The target is an H-type lectin domain-containing protein from Corallococcus, and the binder is a 70-residue minibinder. H-type lectins are best known for binding sugars. Two binder helices, joined by a short loop, lay across a sheet of target strands and the loops beside it.

Target sequence: MADVNPNEIRSSKDVPNIPVGESNRIVEAGGLTIRMGTIYAGGVTAANSPRVIPVRFGKRFASPPAVHLAVVSFDISGSSHRLGMSVMEVYDDSCVIHVSTWADTVIHGVWANWMAIGG

Starting binder sequence: HERIVISVDAENPDELELLLAQSMASITAILQGFSREQLEIIRDVLEDWFESIVRKAGSRIRVRISVERQ

In silico complex, binder last:
Amino acid sequence: MADVNPNEIRSSKDVPNIPVGESNRIVEAGGLTIRMGTIYAGGVTAANSPRVIPVRFGKRFASPPAVHLAVVSFDISGSSHRLGMSVMEVYDDSCVIHVSTWADTVIHGVWANWMAIGG
Amino acid sequence: HERIVISVDAENPDELELLLAQSMASITAILQGFSREQLEIIRDVLEDWFESIVRKAGSRIRVRISVERQ
Repeated sequence: MADVNPNEIRSSKDVPNIPVGESNRIVEAGGLTIRMGTIYAGGVTAANSPRVIPVRFGKRFASPPAVHLAVVSFDISGSSHRLGMSVMEVYDDSCVIHVSTWADTVIHGVWANWMAIGG
Repeated sequence: HERIVISVDAENPDELELLLAQSMASITAILQGFSREQLEIIRDVLEDWFESIVRKAGSRIRVRISVERQ
């Protein structure tokens, strides 16, 4: 079987890894700068948690911006869905995101959008 | 002072939809110190951004975003 049926791609494992900044949007108006992009993490277990993901905003803000995450899709197994996701270390031009789990949970994949809002 | 208000309507939400709704609700906590005009720009950006996320997630969540006086 050489091809994956597109109608069967409903697991987040089947979604291609999207590089940081690929679908990046830029808004500069009213003294605001807003940058957006995506992240992906897969194969996260208690033993290798947290997965550390650097994000580059593609622009230097006047001061560290507000950063928000929205999960778009995930594929998680275990007795419970244990997903930790945090924005860490926010700088003028970048931040660090942690993706974590614990106990018997395996994050096979998680996709999230990020938004940085500042001036 | 004005603030962003996000209303999320979801019938029988699954775990992804609950995470998304919680994420949407939490963004207002980080939107401090913006003028009304700035919040209106942010509202427009958030509408497009959440609509895209909801579509990518394959969700039937309905989202309304407004700028309201506290």

The binding effects and structures described here are computed predictions; none of them was measured in an experiment.

In the starting design, helix 1 set L16 and L19 against the target's V71 to F74 stretch, I27 and I30 near H68, and E15 beside H81. S23 hydrogen-bonded to H68 and to the backbone of L69. In the connecting loop, L31 and F34 met I117. On helix 2, Q38 hydrogen-bonded to the backbone of G30, I41 and I42 covered L32, and V45 sat over V27, I34 and M36. L46 touched M115, D48 formed a salt bridge with R25, and W49 spread over M36, H68, A70, N113, W114 and M115. I53 and K56 lay near V72. Each variant below was built on the best design so far and compared with it.

The first variant carried one swap, I27->L on helix 1, and was predicted to leave binding about unchanged, so the starting design stayed in place. I27 had rested on the target's H68, and L27 did the same. The two side chains are equally greasy and equal in size, which probably explains the small effect. I53 did lose its contact with V72.

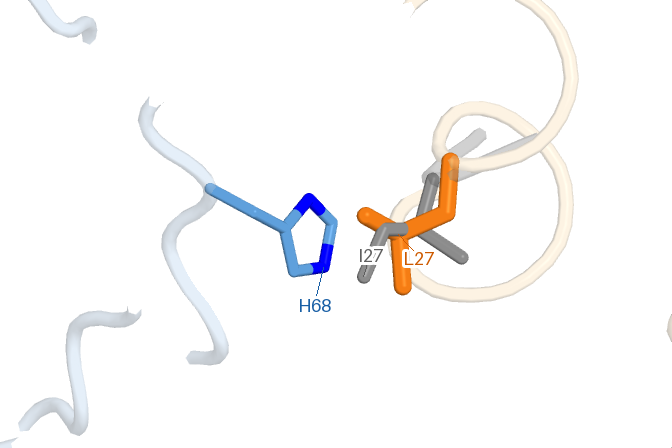
I27->L beside the target's H68, with the old side chain in gray, the new one in orange and target residues in blue. In every panel, a dashed line is a polar contact in that particular model; the text follows the consensus of the predictions, so the two can differ.

Next came L16->I, also on helix 1. It was predicted to impair binding, and the best design so far was kept. L16 had nestled among the target's V71, V72, S73 and F74. The model could not place I16 dependably, so its new contacts are unknown. Isoleucine is as greasy as leucine but branches closer to the backbone, so shape may matter here more than greasiness.

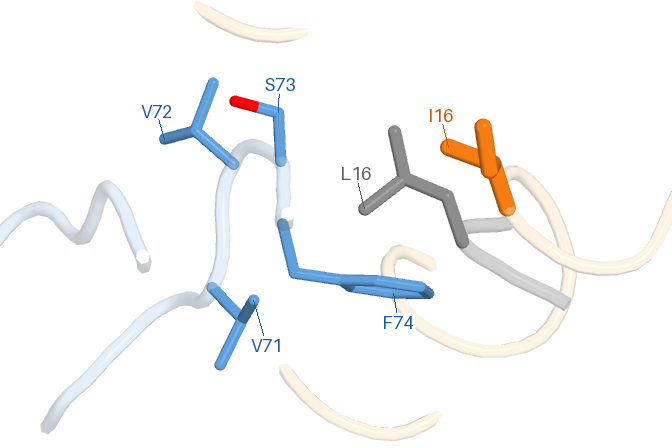
L16->I near the target's V71, V72, S73 and F74.

A double variant followed: L31->F in the loop and D48->E on helix 2. The pair was expected to hurt binding and was not carried forward. L31 had touched the target's I117, while D48 had paired with R25. Neither replacement settled into a reliable position. Glutamate keeps the negative charge but is longer, and phenylalanine is bulkier than leucine; either change could be responsible, and this variant cannot separate them.

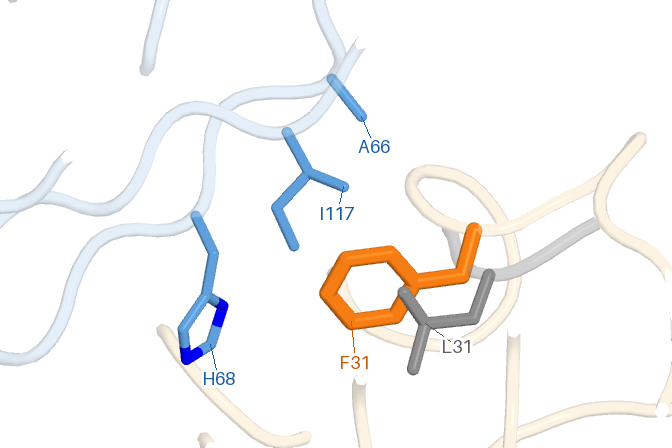
L31->F, one of the two swaps, near the target's A66, H68 and I117.

L46->F was then tried alone on helix 2. The calculation disfavored it, and the best design so far remained the starting one. L46 had covered the target's M115, whereas F46 had no trustworthy placement. The larger aromatic ring may simply be too big for the space that leucine filled.

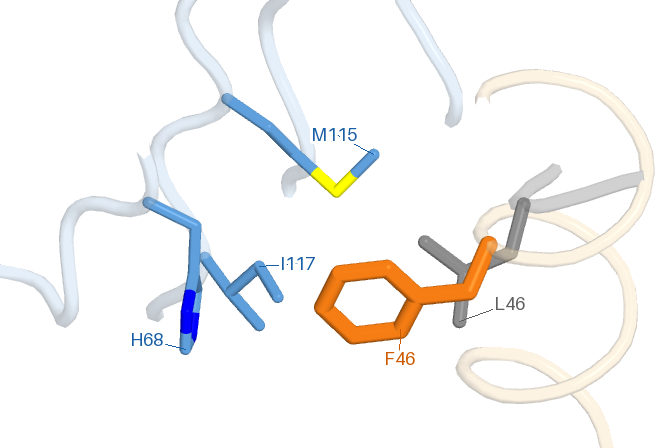
L46->F near the target's H68, M115 and I117.

Two helix 1 swaps came together in E15->M with M24->D. This variant was predicted to impair binding severely, and it was set aside. E15 had hydrogen-bonded to the target's H81, and M24 had only brushed H68. Neither new side chain could be positioned with confidence. One swap removed a charge and the other introduced one, but the share each had in the loss is unresolved.

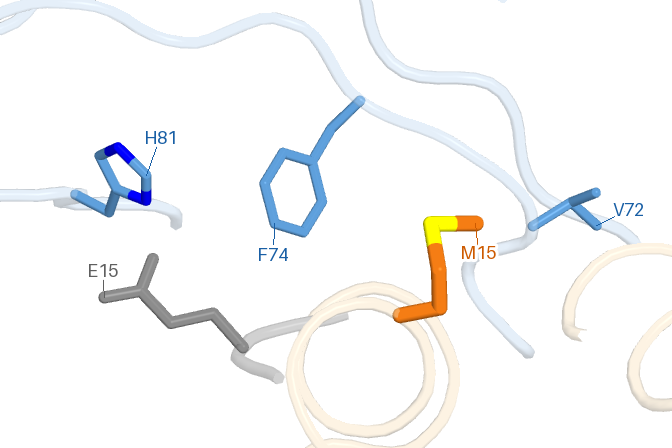
E15->M, laid onto the earlier design's pose, near the target's V72, F74 and H81.

The following variant joined D48->E to W49->Q on helix 2. It was expected to hurt binding, so neither swap was kept. D48 had held its salt bridge to the target's R25, and W49 had covered six target residues. The new contacts could not be read reliably. Glutamine offers far less greasy, aromatic surface than tryptophan, a likely contributor, though D48->E may also have played a part.

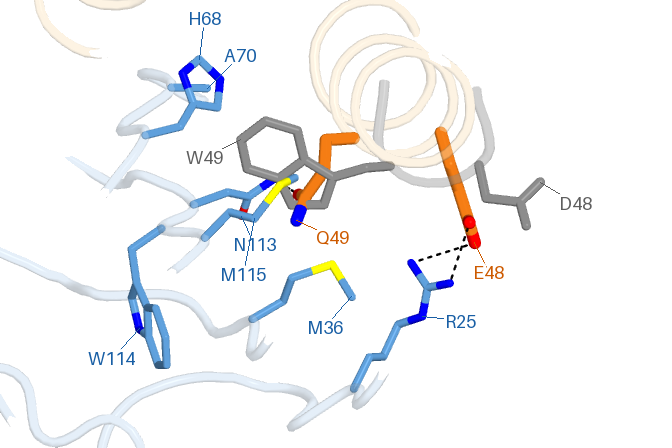
W49->Q and D48->E near the target's R25, M36, H68, A70, N113, W114 and M115.

L19->I on helix 1 was paired with I42->P on helix 2. The calculation strongly disfavored this variant, and the best design so far did not change. L19 had met the target's F74, and I42 had met L32 and I117; neither replacement was placed with any certainty. Proline tends to disrupt the middle of a helix, so it is a plausible cause, but the effect of L19->I was not isolated.

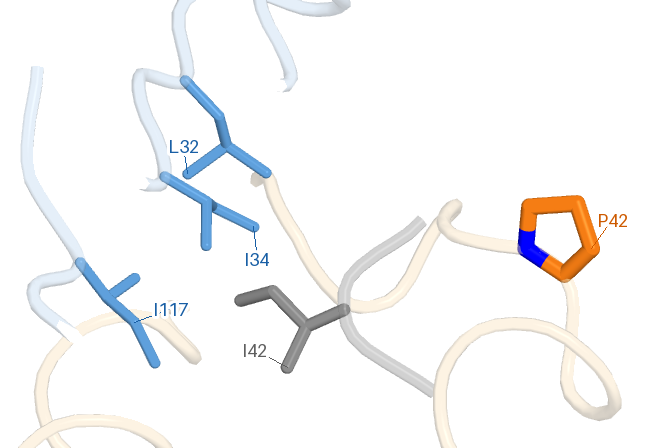
I42->P, laid onto the earlier design's pose, near the target's L32, I34 and I117.

Helix 2 then took Q38->E and A57->Q together. Binding was predicted to be much weaker, and both swaps were dropped. Q38 had hydrogen-bonded to the backbone of the target's G30 and covered L32, while A57 had made only slight contact with V72. The altered contacts were not resolved. Q38->E puts a negative charge where a neutral side chain had sat, which may have been costly, but A57->Q could have contributed.

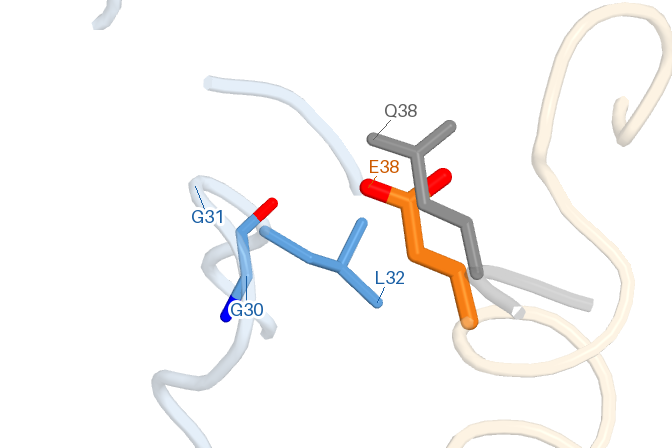
Q38->E near the target's G30, G31 and L32.

The next variant combined E15->P and S23->Q, both on helix 1. It was predicted to improve binding and became the best design so far. P15 lost the hydrogen bond to the target's H81 but still rested against it. Q23 kept its backbone hydrogen bond to H68, gave up the side-chain bonds to H68 and the backbone of L69, and gained one to the backbone of V71 along with contact with A70 and V71. The longer side chain's added reach may have helped, though the gain belongs to the pair. I53 also moved its contact from V72 to A70.

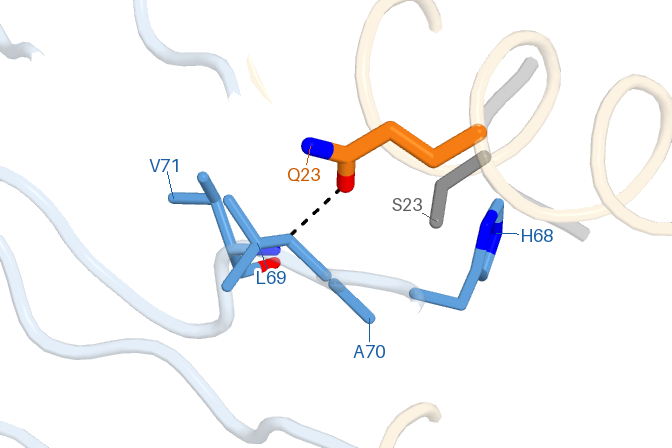
S23->Q near the target's H68, L69, A70 and V71.

On this new background, V45->L was tested on helix 2. It was predicted to impair binding badly and was not retained. L45 still covered the target's V27, I34 and M36, and even added M115, while L31 regained I117 and I53 lost A70. The contacts therefore do not account for so large a drop; strain from the larger side chain is only a possibility.

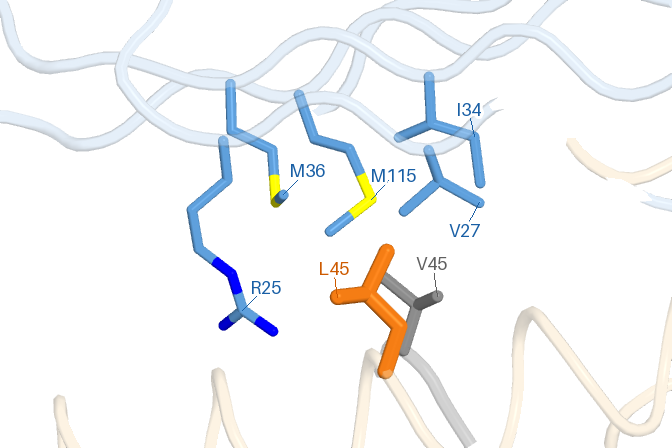
V45->L near the target's R25, V27, I34, M36 and M115.

I41->V, on the same helix, was expected to hurt binding, so I41 stayed. Both side chains covered the target's A29 and L32, but valine is smaller and probably fills that greasy patch less fully. Elsewhere, I53 lost its contact with A70.

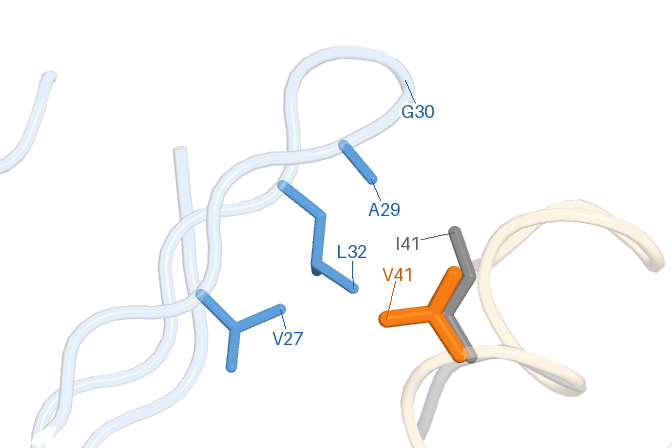
I41->V near the target's V27, A29, G30 and L32.

K56->Q, further along helix 2, was strongly favored by the calculation and became the best design so far. K56 had made only slight contact with the target's T38, V72 and N113. Q56 lay against I18 and V72 and hydrogen-bonded to N113. A neutral, polar side chain seems to suit this mixed patch better than a charged one. The gain came despite I42 losing I117 and W49 losing H68; I53 regained V72.

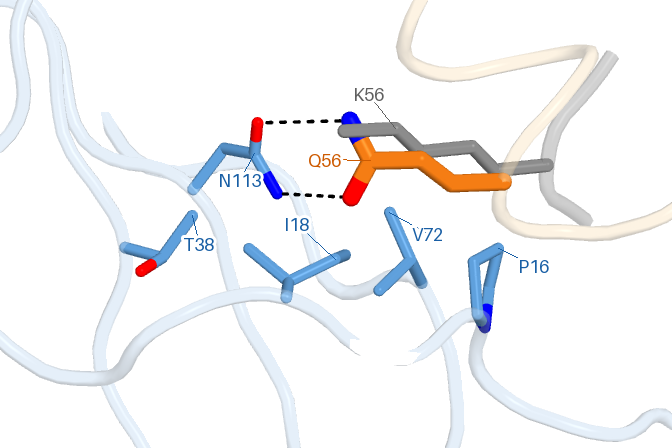
K56->Q near the target's P16, I18, T38, V72 and N113.

With Q56 in place, I53->T was tried on helix 2. Predicted binding barely moved, and I53 was retained. I53 had lain against the target's A70, V72 and N113. T53 kept A70, lost V72 and hydrogen-bonded to N113, so a polar contact may have offset the lost greasy one. L19 also gained L83, I42 gained I117 and W49 gained L69.

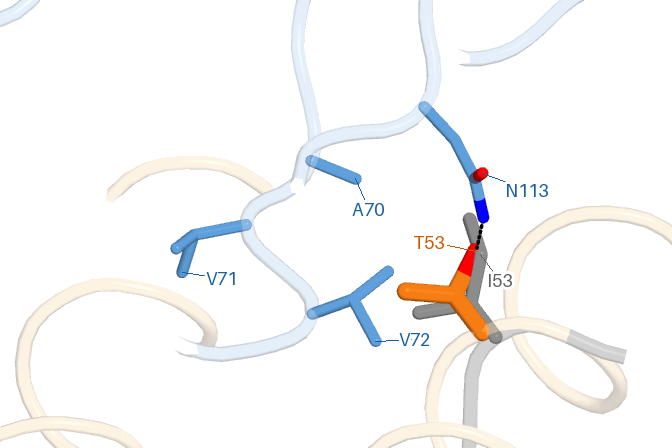
I53->T near the target's A70, V71, V72 and N113.

A milder pair, S26->T on helix 1 and I42->V on helix 2, was predicted to make little difference, and the best design so far stood. T26, like S26, only grazed the target's H68. The smaller V42 had a looser hold on L32 than I42 had, and I41 lost L32 as well. Those losses did not translate into a clear predicted cost, and the contacts do not say why.

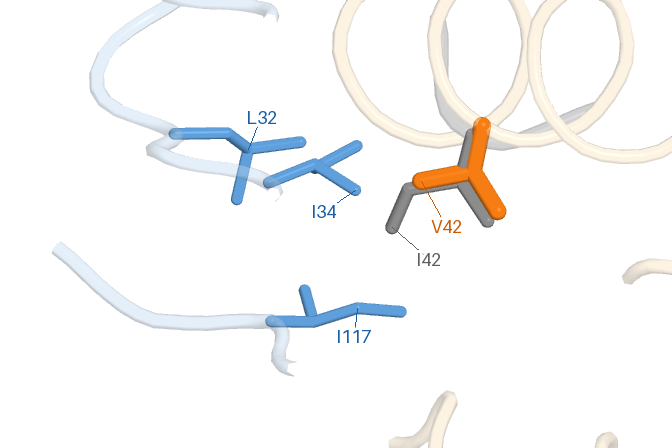
I42->V near the target's L32, I34 and I117.

L16->I returned, this time with E37->V at the start of helix 2. The pair was predicted to impair binding severely and was rejected. L16 had reached the target's K13, V71, V72, S73 and F74; I16 kept only F74. E37 had merely skirted G30, and V37 had no steady contact. P15 lost H81, L20 lost A70, and W49 exchanged A70 for H68. The poorer fit of isoleucine agrees with its earlier solo result, but E37->V may have added to the damage.

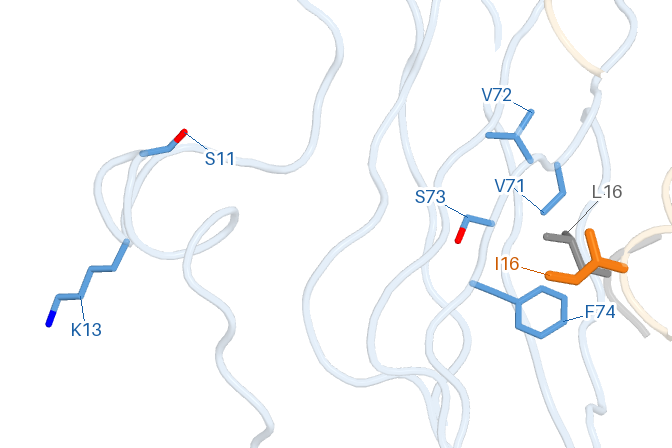
L16->I near the target's S11, K13, V71, V72, S73 and F74.

W49->F tested the large aromatic position on helix 2 by itself. The calculation disfavored it heavily, so W49 remained. F49 still met the target's M36, N113, W114 and M115 but no longer touched A70. L16 lost V71 and S73, and L20 lost A70. Phenylalanine is aromatic too, so the smaller ring's reduced coverage is the likelier problem.

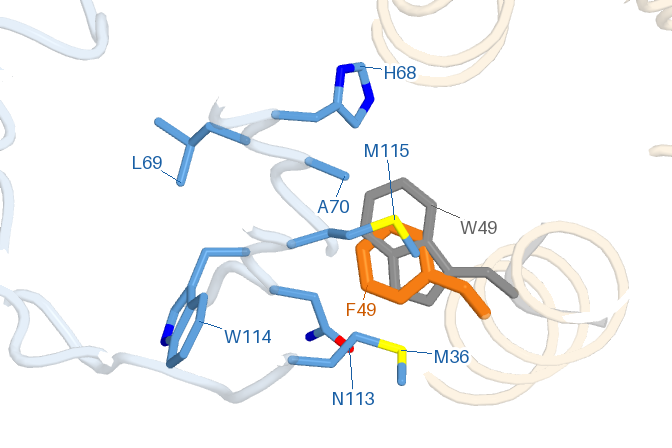
W49->F near the target's M36, H68, L69, A70, N113, W114 and M115.

Q56->R brought a positive charge back to position 56. It was predicted to impair binding greatly and was discarded. R56 lost the hydrogen bond to the target's N113 and the contact with V72, leaving only loose approaches to I18, T38 and N113. I53 lost A70 and A57 lost V72, although I42 gained I117. As with K56, a long charged side chain appears poorly matched to this patch.

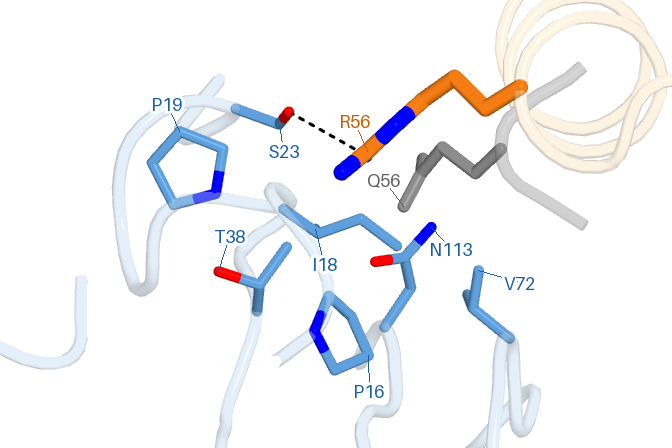
Q56->R near the target's P16, I18, P19, S23, T38, V72 and N113.

E17->Q and I30->P were then combined on helix 1. Together they were expected to hurt binding, and neither was adopted. Position 17 had no steady target contact before or after. I30 had covered the target's A66 and H68, while P30 kept only H68. Q23 lost its backbone hydrogen bond to H68 and Q56 lost I18, though L19, I42 and W49 each gained a contact. Proline's poor fit within a helix may be the cause, but the pair was not separated.

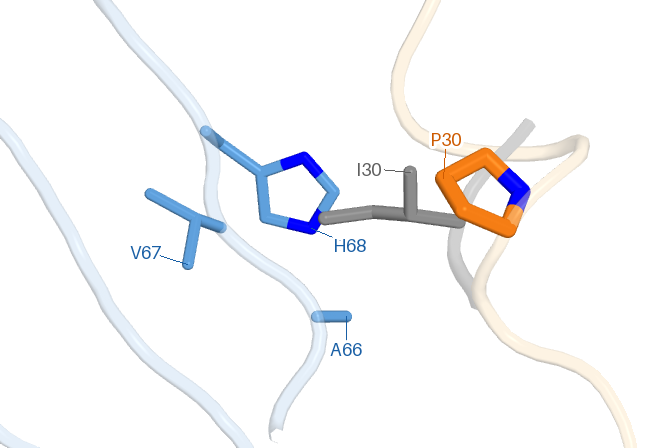
I30->P near the target's A66, V67 and H68.

The best design overall was therefore the one carrying E15->P, S23->Q and K56->Q, with a large predicted improvement over the start.

Final binder sequence: HERIVISVDAENPDPLELLLAQQMASITAILQGFSREQLEIIRDVLEDWFESIVRQAGSRIRVRISVERQ

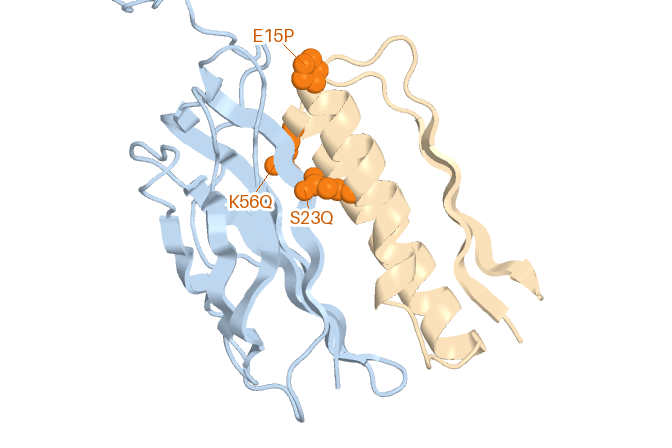
The whole final complex, with the target in pale blue, the binder in pale orange and the side chains that differ from the start shown as orange spheres.

What this target wants, according to the predictions, is a greasy two-helix surface with a few well-placed polar contacts. On helix 2, they favor tryptophan at 49, leucine at 46, valine at 45 and isoleucine at 41; every replacement tested alone at these positions was expected to hurt, even those of similar character. On helix 1, they favor leucine at 16 over isoleucine. Some greasy positions looked more forgiving: 27 accepted leucine, 53 accepted threonine, and 42 accepted valine alongside S26->T.

Among the polar positions, 56 gives the clearest lesson: neutral glutamine, bonded to the target's N113, was favored over lysine and arginine. Glutamine at 23 and proline at 15 were favored only as a pair, so their separate worth is unknown. Keeping glutamine at 38, near G30, and aspartate at 48, paired with R25, is the cautious choice, since their replacements appeared only in losing combinations.

The predictions advise against shrinking the tryptophan, enlarging the side chains at 45 or 46, or placing a positive charge at 56. Proline at 30 or 42 also looks risky, though each was tested only with a second swap.